# A minibinder on the helical face of a Chryseobacterium DNA repair protein

The binder covers a largely helical surface of a DNA repair protein from Chryseobacterium, where exposed hydrophobic side chains lie among charged ones. The target sequence may represent a single domain.

Target: MEILVSYNTNNQSRIRITNHKEAYELIIKNWNLNIIEFQEECKVILMNKGNYVLGIYDVSKGGIDSSVVDIRIILAVALKCNATQLILVHNHPGGNLNPSSSDINITEKLKKACELLNLSLLDHLIITKHHYYSLNDENKFL

Starting binder, 65 residues: SSTNERALKLLAEVLEDLLEEGSEEAREKAEKIAEVFKILFPEEDGVKLEVEFKGNKVTIELREN

Computed backbone of the complex, before any changes:
Amino acid sequence: MEILVSYNTNNQSRIRITNHKEAYELIIKNWNLNIIEFQEECKVILMNKGNYVLGIYDVSKGGIDSSVVDIRIILAVALKCNATQLILVHNHPGGNLNPSSSDINITEKLKKACELLNLSLLDHLIITKHHYYSLNDENKFL
Amino acid sequence: SSTNERALKLLAEVLEDLLEEGSEEAREKAEKIAEVFKILFPEEDGVKLEVEFKGNKVTIELREN
């Protein structure tokens, strides 16, 4: 299996994310907008302690529940890339920004596992083509 | 399953990289990572992850219950 992290900088120009709006602006540029309204996808933004982006990992196609999102894989990828901070992102094709129970459940599991490994799950963004919902900003973050 | 194999392979790569660094801090991190993943592996499939460190080498085995 090959780990694919889609982020490239040639002259060590680095992208720094300091708030959820900047995270959305980065991730929407890295989303397939032709299918964002038809296919659920989940990605994770991998960051270092300085809030610099190390990469974006494609976690799943087909939703966010435990049958398609394996937190062991997310954690192993983060550890291999020396990431210390993560932002989980997935889209809702139907346009509803409200988190489902599955969205909340996977967020809780990932956050607890990150804490055990001295990693930080900073946020979980639910996105659509034009808008986003930050679980952290809306007091849904554990 | 193939997800278990993916997770096992990635874990092995993480632990081997840390052991190759050779510092005491890297080894302590590897041991902590192994302990956390032992909690994560058996959650859904009735499997047990076994990890044994010997010098600069690690043995990783997935056993079914």

The structures are models, and every call on whether a mutation helps, harms or preserves binding comes from computation, not measurement.

Two binder helices make the initial contacts. Helix 1 runs from the target's D70 and R72, past I73 and A76, to K80. Helix 2 meets the target's L116, L117 and L79 and returns to R72. Mutations are always in the binder, and each variant is built on and compared with the incumbent, the best design so far.

## The flanks of target R72 and K80

E13->Q with L40->D is predicted to bind far more weakly. In the starting binder, E13 forms a salt bridge with target K80 and L40 lies against target R72. The variant has no reliable placement, so its contacts cannot be read. Losing the charge or losing the hydrophobic cover for the arginine's stem could each be responsible.

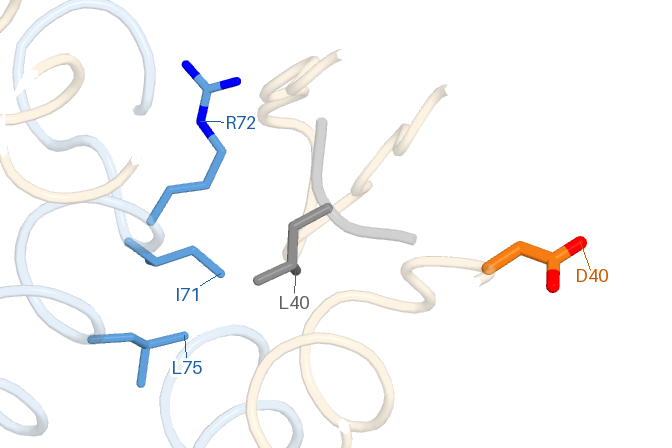
L40->D laid onto the earlier design's pose near target I71, R72 and L75, with the old side chain gray, the new one orange and target residues blue. Only one of the repeated predictions is pictured each time, with dashes for its possible hydrogen bonds; the discussion ignores those that don't recur across predictions.

The combination V36->A, F41->L and E44->Q also falls far behind in the prediction. Binder V36 rests on target L116 and L117, F41 rests on target R72, and E44 has no consistent partner. The variant does not dock convincingly. Shrinking hydrophobic side chains at separate sites plausibly costs packing, though no single mutation can be blamed.

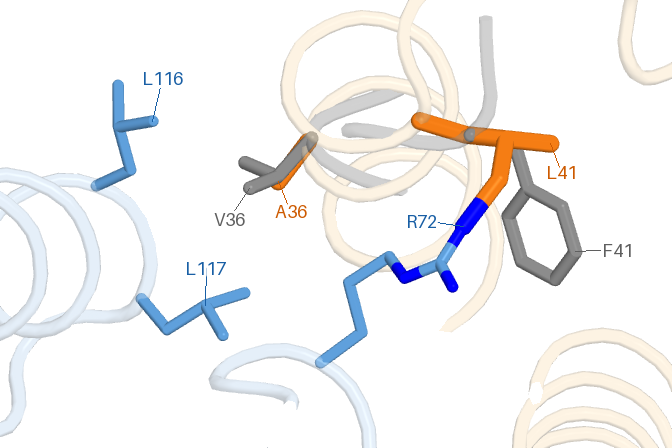
V36->A and F41->L, with target R72, L116 and L117.

With E13->P and F41->M, predicted binding is sharply reduced, and the pose is again uncertain. Proline removes the charge that pairs with target K80 and tends to disrupt a helix. Methionine replaces the flat ring against target R72 with a flexible chain. Either could matter.

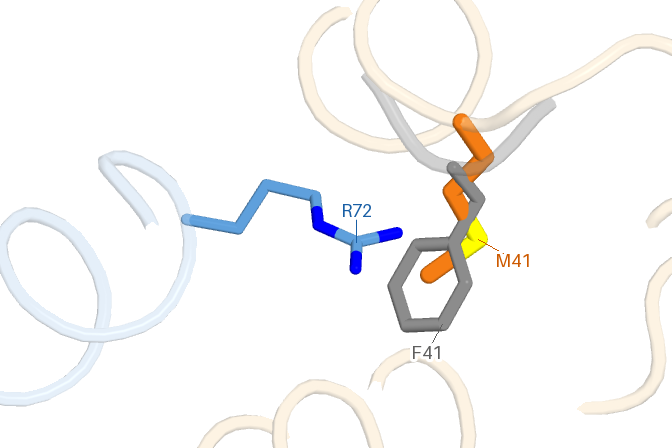
F41->M beside target R72.

E43->S alone is predicted to weaken binding greatly. Binder E43, on helix 2, makes no lasting contact with the target, yet the variant cannot be placed with confidence. The contacts do not explain this, and the starting design remains the incumbent.

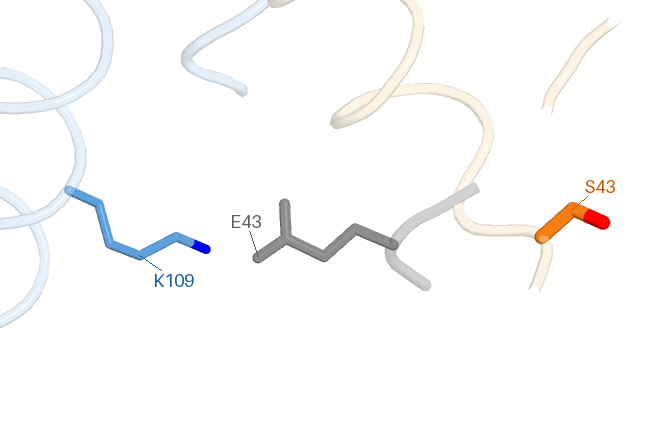
E43->S laid onto the earlier design's pose, with target K109.

## Helix 1 and target I73

K9->Y together with V58->A comes out ahead in the prediction and becomes the incumbent. Neither position, one on helix 1 and the other on a strand, holds a steady contact before or after. Elsewhere, binder R6 now packs against target I73, and binder F37 reaches target L75. The effect seems indirect, perhaps a change in how the helices sit, and belongs to the pair.

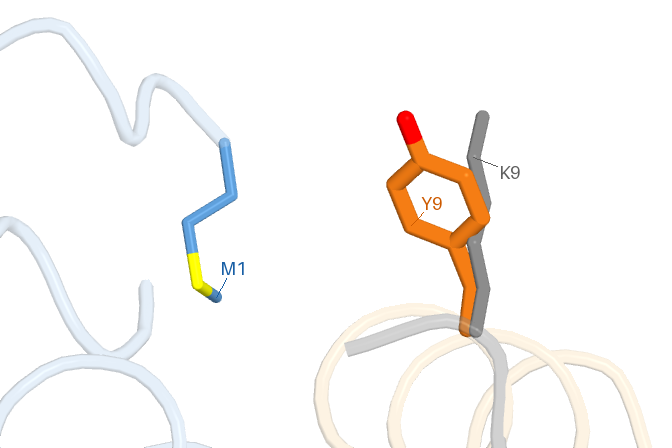
K9->Y, with target M1.

A7->V is predicted to strengthen binding and is carried forward. The alanine on helix 1 touches target R72, while valine keeps that contact and extends to target I73. The added methyl groups probably fill space between the arginine's stem and the isoleucine, where a small hydrophobic side chain is at home.

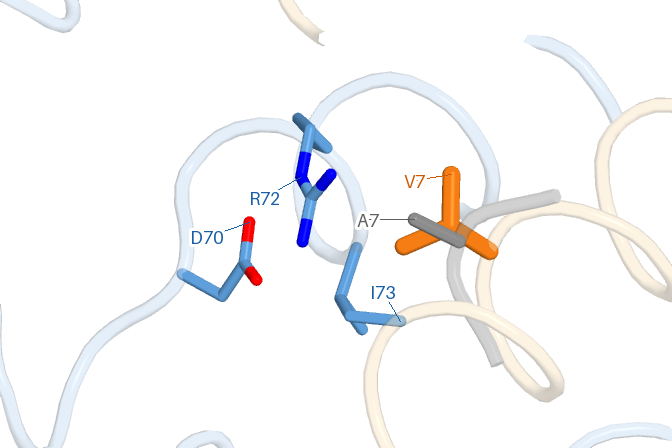
A7->V among target D70, R72 and I73.

## Helix 2, from target L117 to R72

Predicted binding improves with K29->R, K32->Q and E64->P, and all three enter the incumbent. Binder K29 has no regular partner, but R29 donates a hydrogen bond to the backbone of target L117. K32 by now only grazes target L116, whereas Q32 hydrogen-bonds to its backbone and to target N118. Binder I33 also regains its packing on target L117, and position 64, in a loop, stays out of contact. The end of a target helix typically exposes backbone carbonyls, which may explain why these donors suit it, although their contributions are not separated.

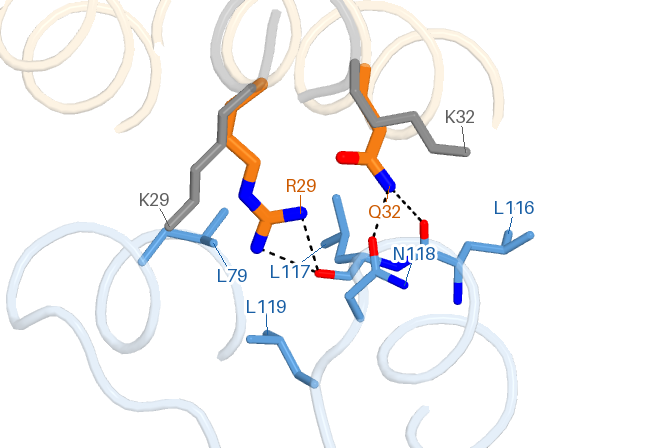
K32->Q and K29->R near target L79, L116, L117, N118 and L119.

The P42->I variant is predicted to bind more tightly and takes over as incumbent. Neither proline nor isoleucine touches the target steadily. Nearby, binder E44 now lies against target R72, though close to the like charge of target D70. Binder E13 recovers its salt bridge with target K80, while L10 loses contact with target I73. Removing proline may let the end of helix 2 settle differently.

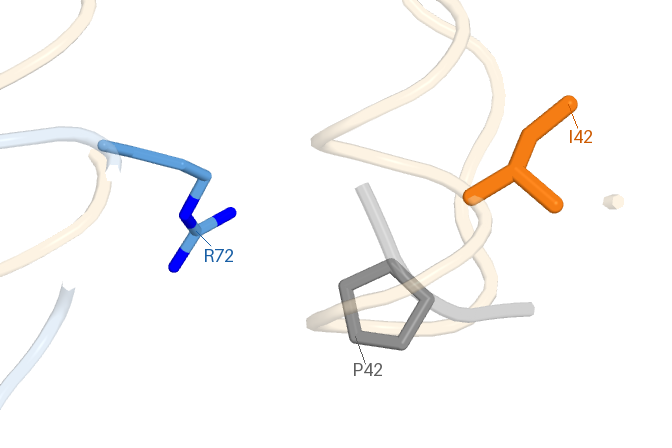
P42->I, with target R72.

## The hydrophobic center and its rim

E44->W leaves predicted binding essentially unchanged and is not kept. Besides its contacts near target D70 and R72, the incumbent's glutamate forms a salt bridge with target K109. Tryptophan gives this up and spreads over target S66, D70, I71, R72 and I106. Broader packing and relief from repulsion may simply offset the lost charge pair.

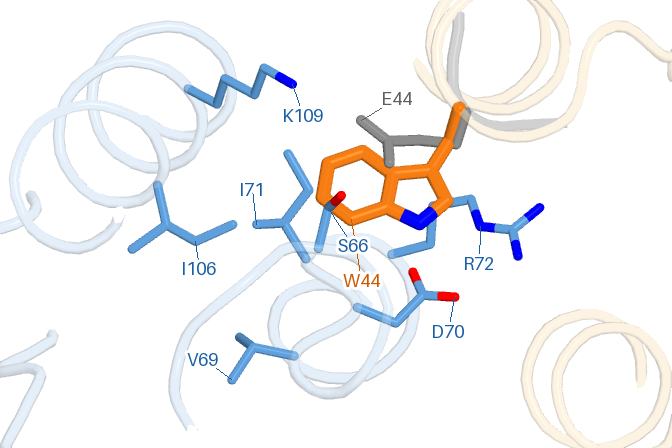
E44->W with target S66, D70, I71, R72, I106 and K109.

L10->M, Q32->K and F41->V together are predicted to weaken binding severely. Binder L10 sits on target I3, A76, V77 and K80, and methionine exchanges I3 and K80 for M1 and I73. K32 lacks the glutamine's hydrogen bonds, and V41 hardly reaches target R72. Binder E13 also parts from target K80, and F37 from target L79. With losses on both helices, the cause cannot be narrowed to one mutation.

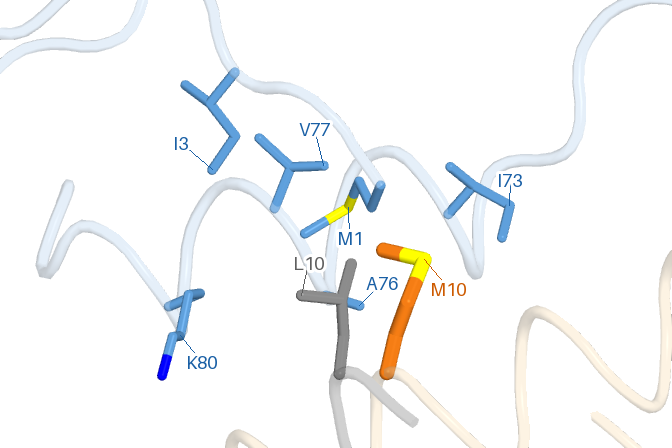
L10->M among target M1, I3, I73, A76, V77 and K80.

For E44->Y, the prediction is about level with the incumbent, which stays. Tyrosine lies on target D70, I71 and R72 and hydrogen-bonds to the I71 backbone, but gives up the salt bridge to target K109. As with tryptophan, this rim position appears to trade charge pairing for aromatic packing at little net gain or cost.

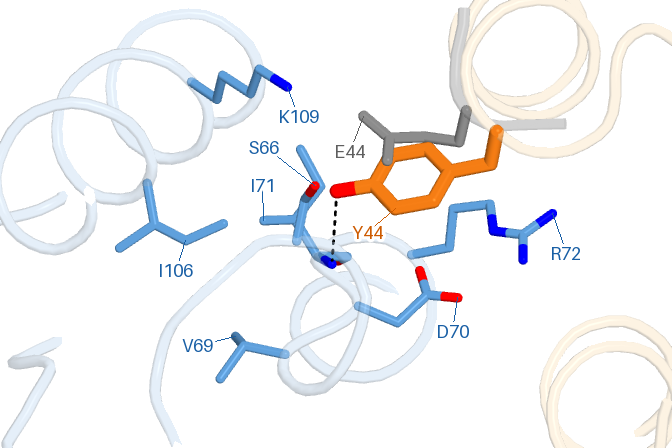
E44->Y with target D70, I71, R72 and K109.

E13->D makes no appreciable difference to predicted binding and is not adopted. Aspartate preserves both the packing and the salt bridge with target K80. The flexible lysine can presumably accommodate the shorter acid.

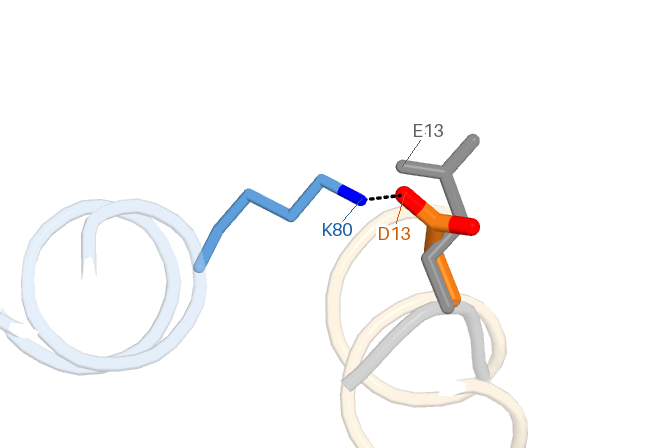
E13->D beside target K80.

The variant carrying R6->Y, Q32->W and I33->F is predicted to bind much more weakly. Binder R6 packs against target M1 and I73 and hydrogen-bonds to target Y57, and tyrosine retains only I73. W32 keeps the bond to the target L116 backbone but not to N118. F33 covers target L79 and L117 as isoleucine does, while binder R29 loses its backbone bond. The bulky rings may crowd the polar contacts out of position.

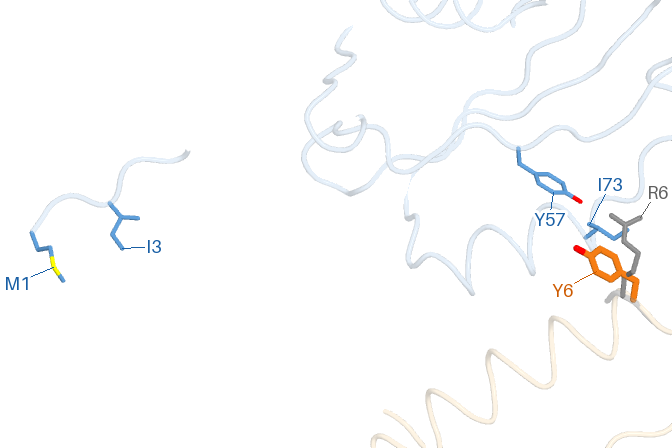
R6->Y near target M1, I3, Y57 and I73.

## The acids facing target K80

Pairing E13->D with D17->K leaves predicted binding about where it is, so the incumbent stands. Binder D17 forms a salt bridge with target K80, and K17 puts a positive charge there instead. D13 still pairs with the lysine, although it no longer packs against it. Since E13->D alone is also neutral, the charge at 17 seems dispensable, at least while 13 remains acidic.

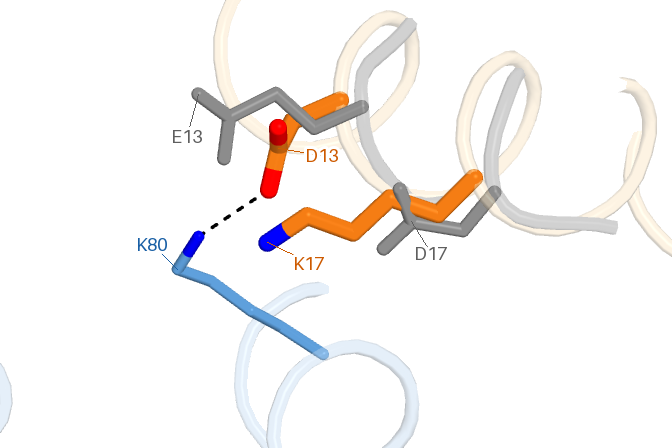
E13->D and D17->K around target K80.

## Around target L79 and the helix 1 tip

R29->A with F37->W comes out far behind in the prediction. Alanine cannot make the arginine's hydrogen bond to the target L117 backbone. Tryptophan keeps the phenylalanine's contacts with target R72, L75, A76 and L79 and adds L117. Binder L10 regains target I73, but binder R6 and Q32 lose their bonds to target Y57 and N118. The larger ring may wedge the surfaces apart, or the missing arginine may be the main cost.

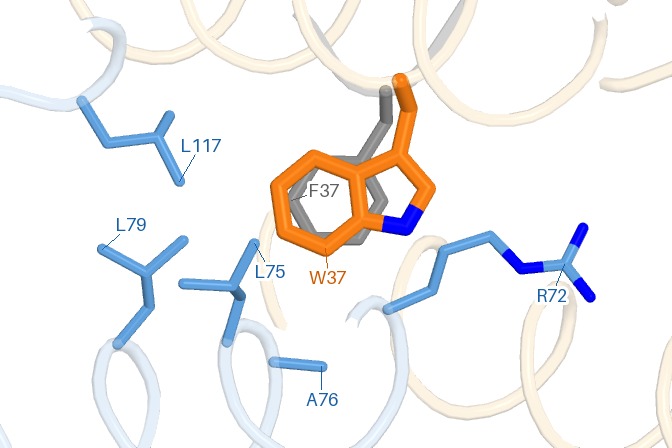
F37->W among target R72, L75, A76, L79 and L117.

Predicted binding is greatly reduced by N4->Y, V14->Q and V36->K. Binder N4 hydrogen-bonds to target R72, which tyrosine merely brushes. V14 packs on target L79 and K80, and glutamine keeps only L79. K36 still meets target L116 and L117 but brings a charge onto those leucines. Although binder F37 gains target L117, R29 and Q32 lose their hydrogen bonds. Polar side chains at hydrophobic sites are a likely, though unisolated, cause.

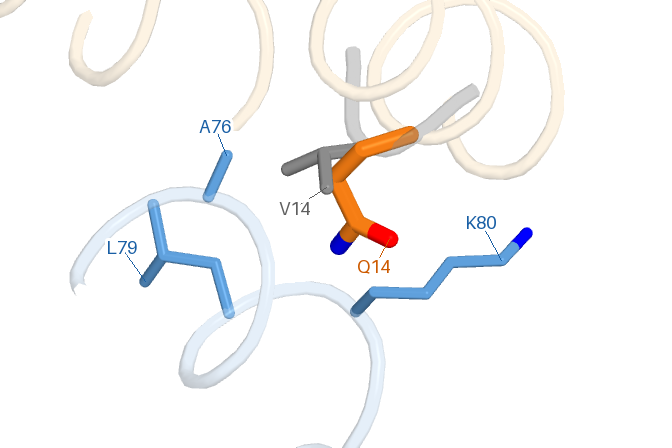
V14->Q near target A76, L79 and K80.

T3->Q is predicted to bind about as well as the incumbent and is left out. Glutamine keeps the threonine's packing on target D70 and adds a hydrogen bond to it, while binder L10 picks up target I73. At the tip of helix 1, such a bond probably competes with water and yields little.

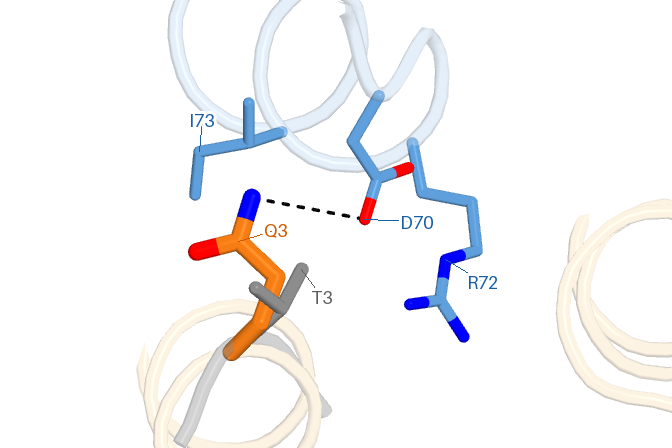
T3->Q with target D70, R72 and I73.

Together, L10->A, R29->V and E44->Q are predicted to weaken binding drastically. No trustworthy pose emerges. The mutations remove the leucine that covers target I3, A76, V77 and K80, the donor to the target L117 backbone, and the charge paired with target K109. Because other replacements of E44 are tolerated, positions 10 and 29 are the likelier sources.

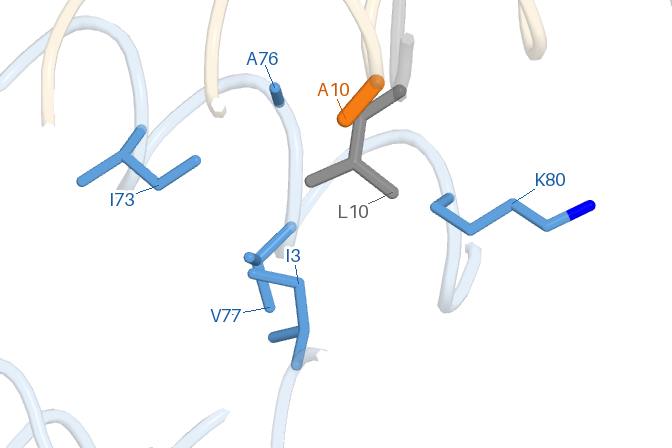
L10->A laid onto the earlier design's pose, with target I3, I73, A76, V77 and K80.

## The assembled interface

The best design overall carries A7->V, K9->Y, K29->R, K32->Q, P42->I, V58->A and E64->P. It comes out far ahead of the start in the prediction, with a confidently modelled interface.

Final binder: SSTNERVLYLLAEVLEDLLEEGSEEARERAEQIAEVFKILFIEEDGVKLEVEFKGNKATIELRPN

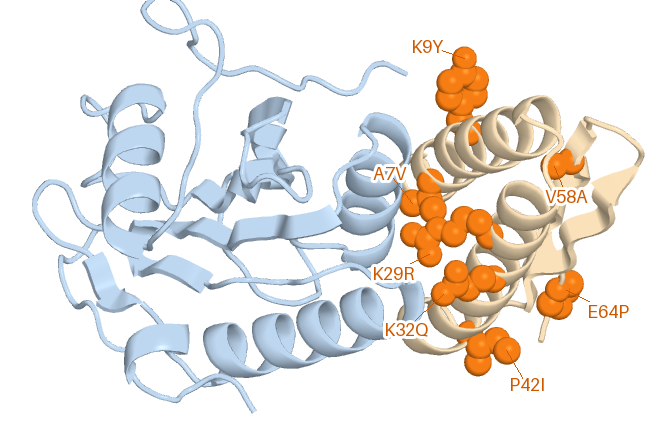
The whole final complex, with the target pale blue, the binder pale orange and side chains that differ from the start as orange spheres.

The predictions favor a hydrophobic center, with binder L10, V14, I33, V36 and F37 covering target A76, V77, L79, L116 and L117. Around target R72 they favor valine over alanine at binder position 7 and retain L40 and F41. Isoleucine is preferred to proline at 42, apparently through an indirect effect.

At the edges, the favored design offers hydrogen-bonding side chains: binder N4 to target R72, R6 to target Y57, and R29 and Q32 to the target's L116 to N118 stretch. An acid at binder 13, either glutamate or aspartate, suits target K80. Binder positions 3, 17 and 44 tolerate the substitutions tested singly or alongside E13->D, and added contacts at 3 and 44 bring no predicted gain.

The predictions argue against shrinking the central hydrophobic residues, making them polar, forcing in larger rings or removing the edge donors, though this evidence comes from combined mutations. They also favor keeping binder E43, which shows that a residue without a steady target contact is not necessarily free to change.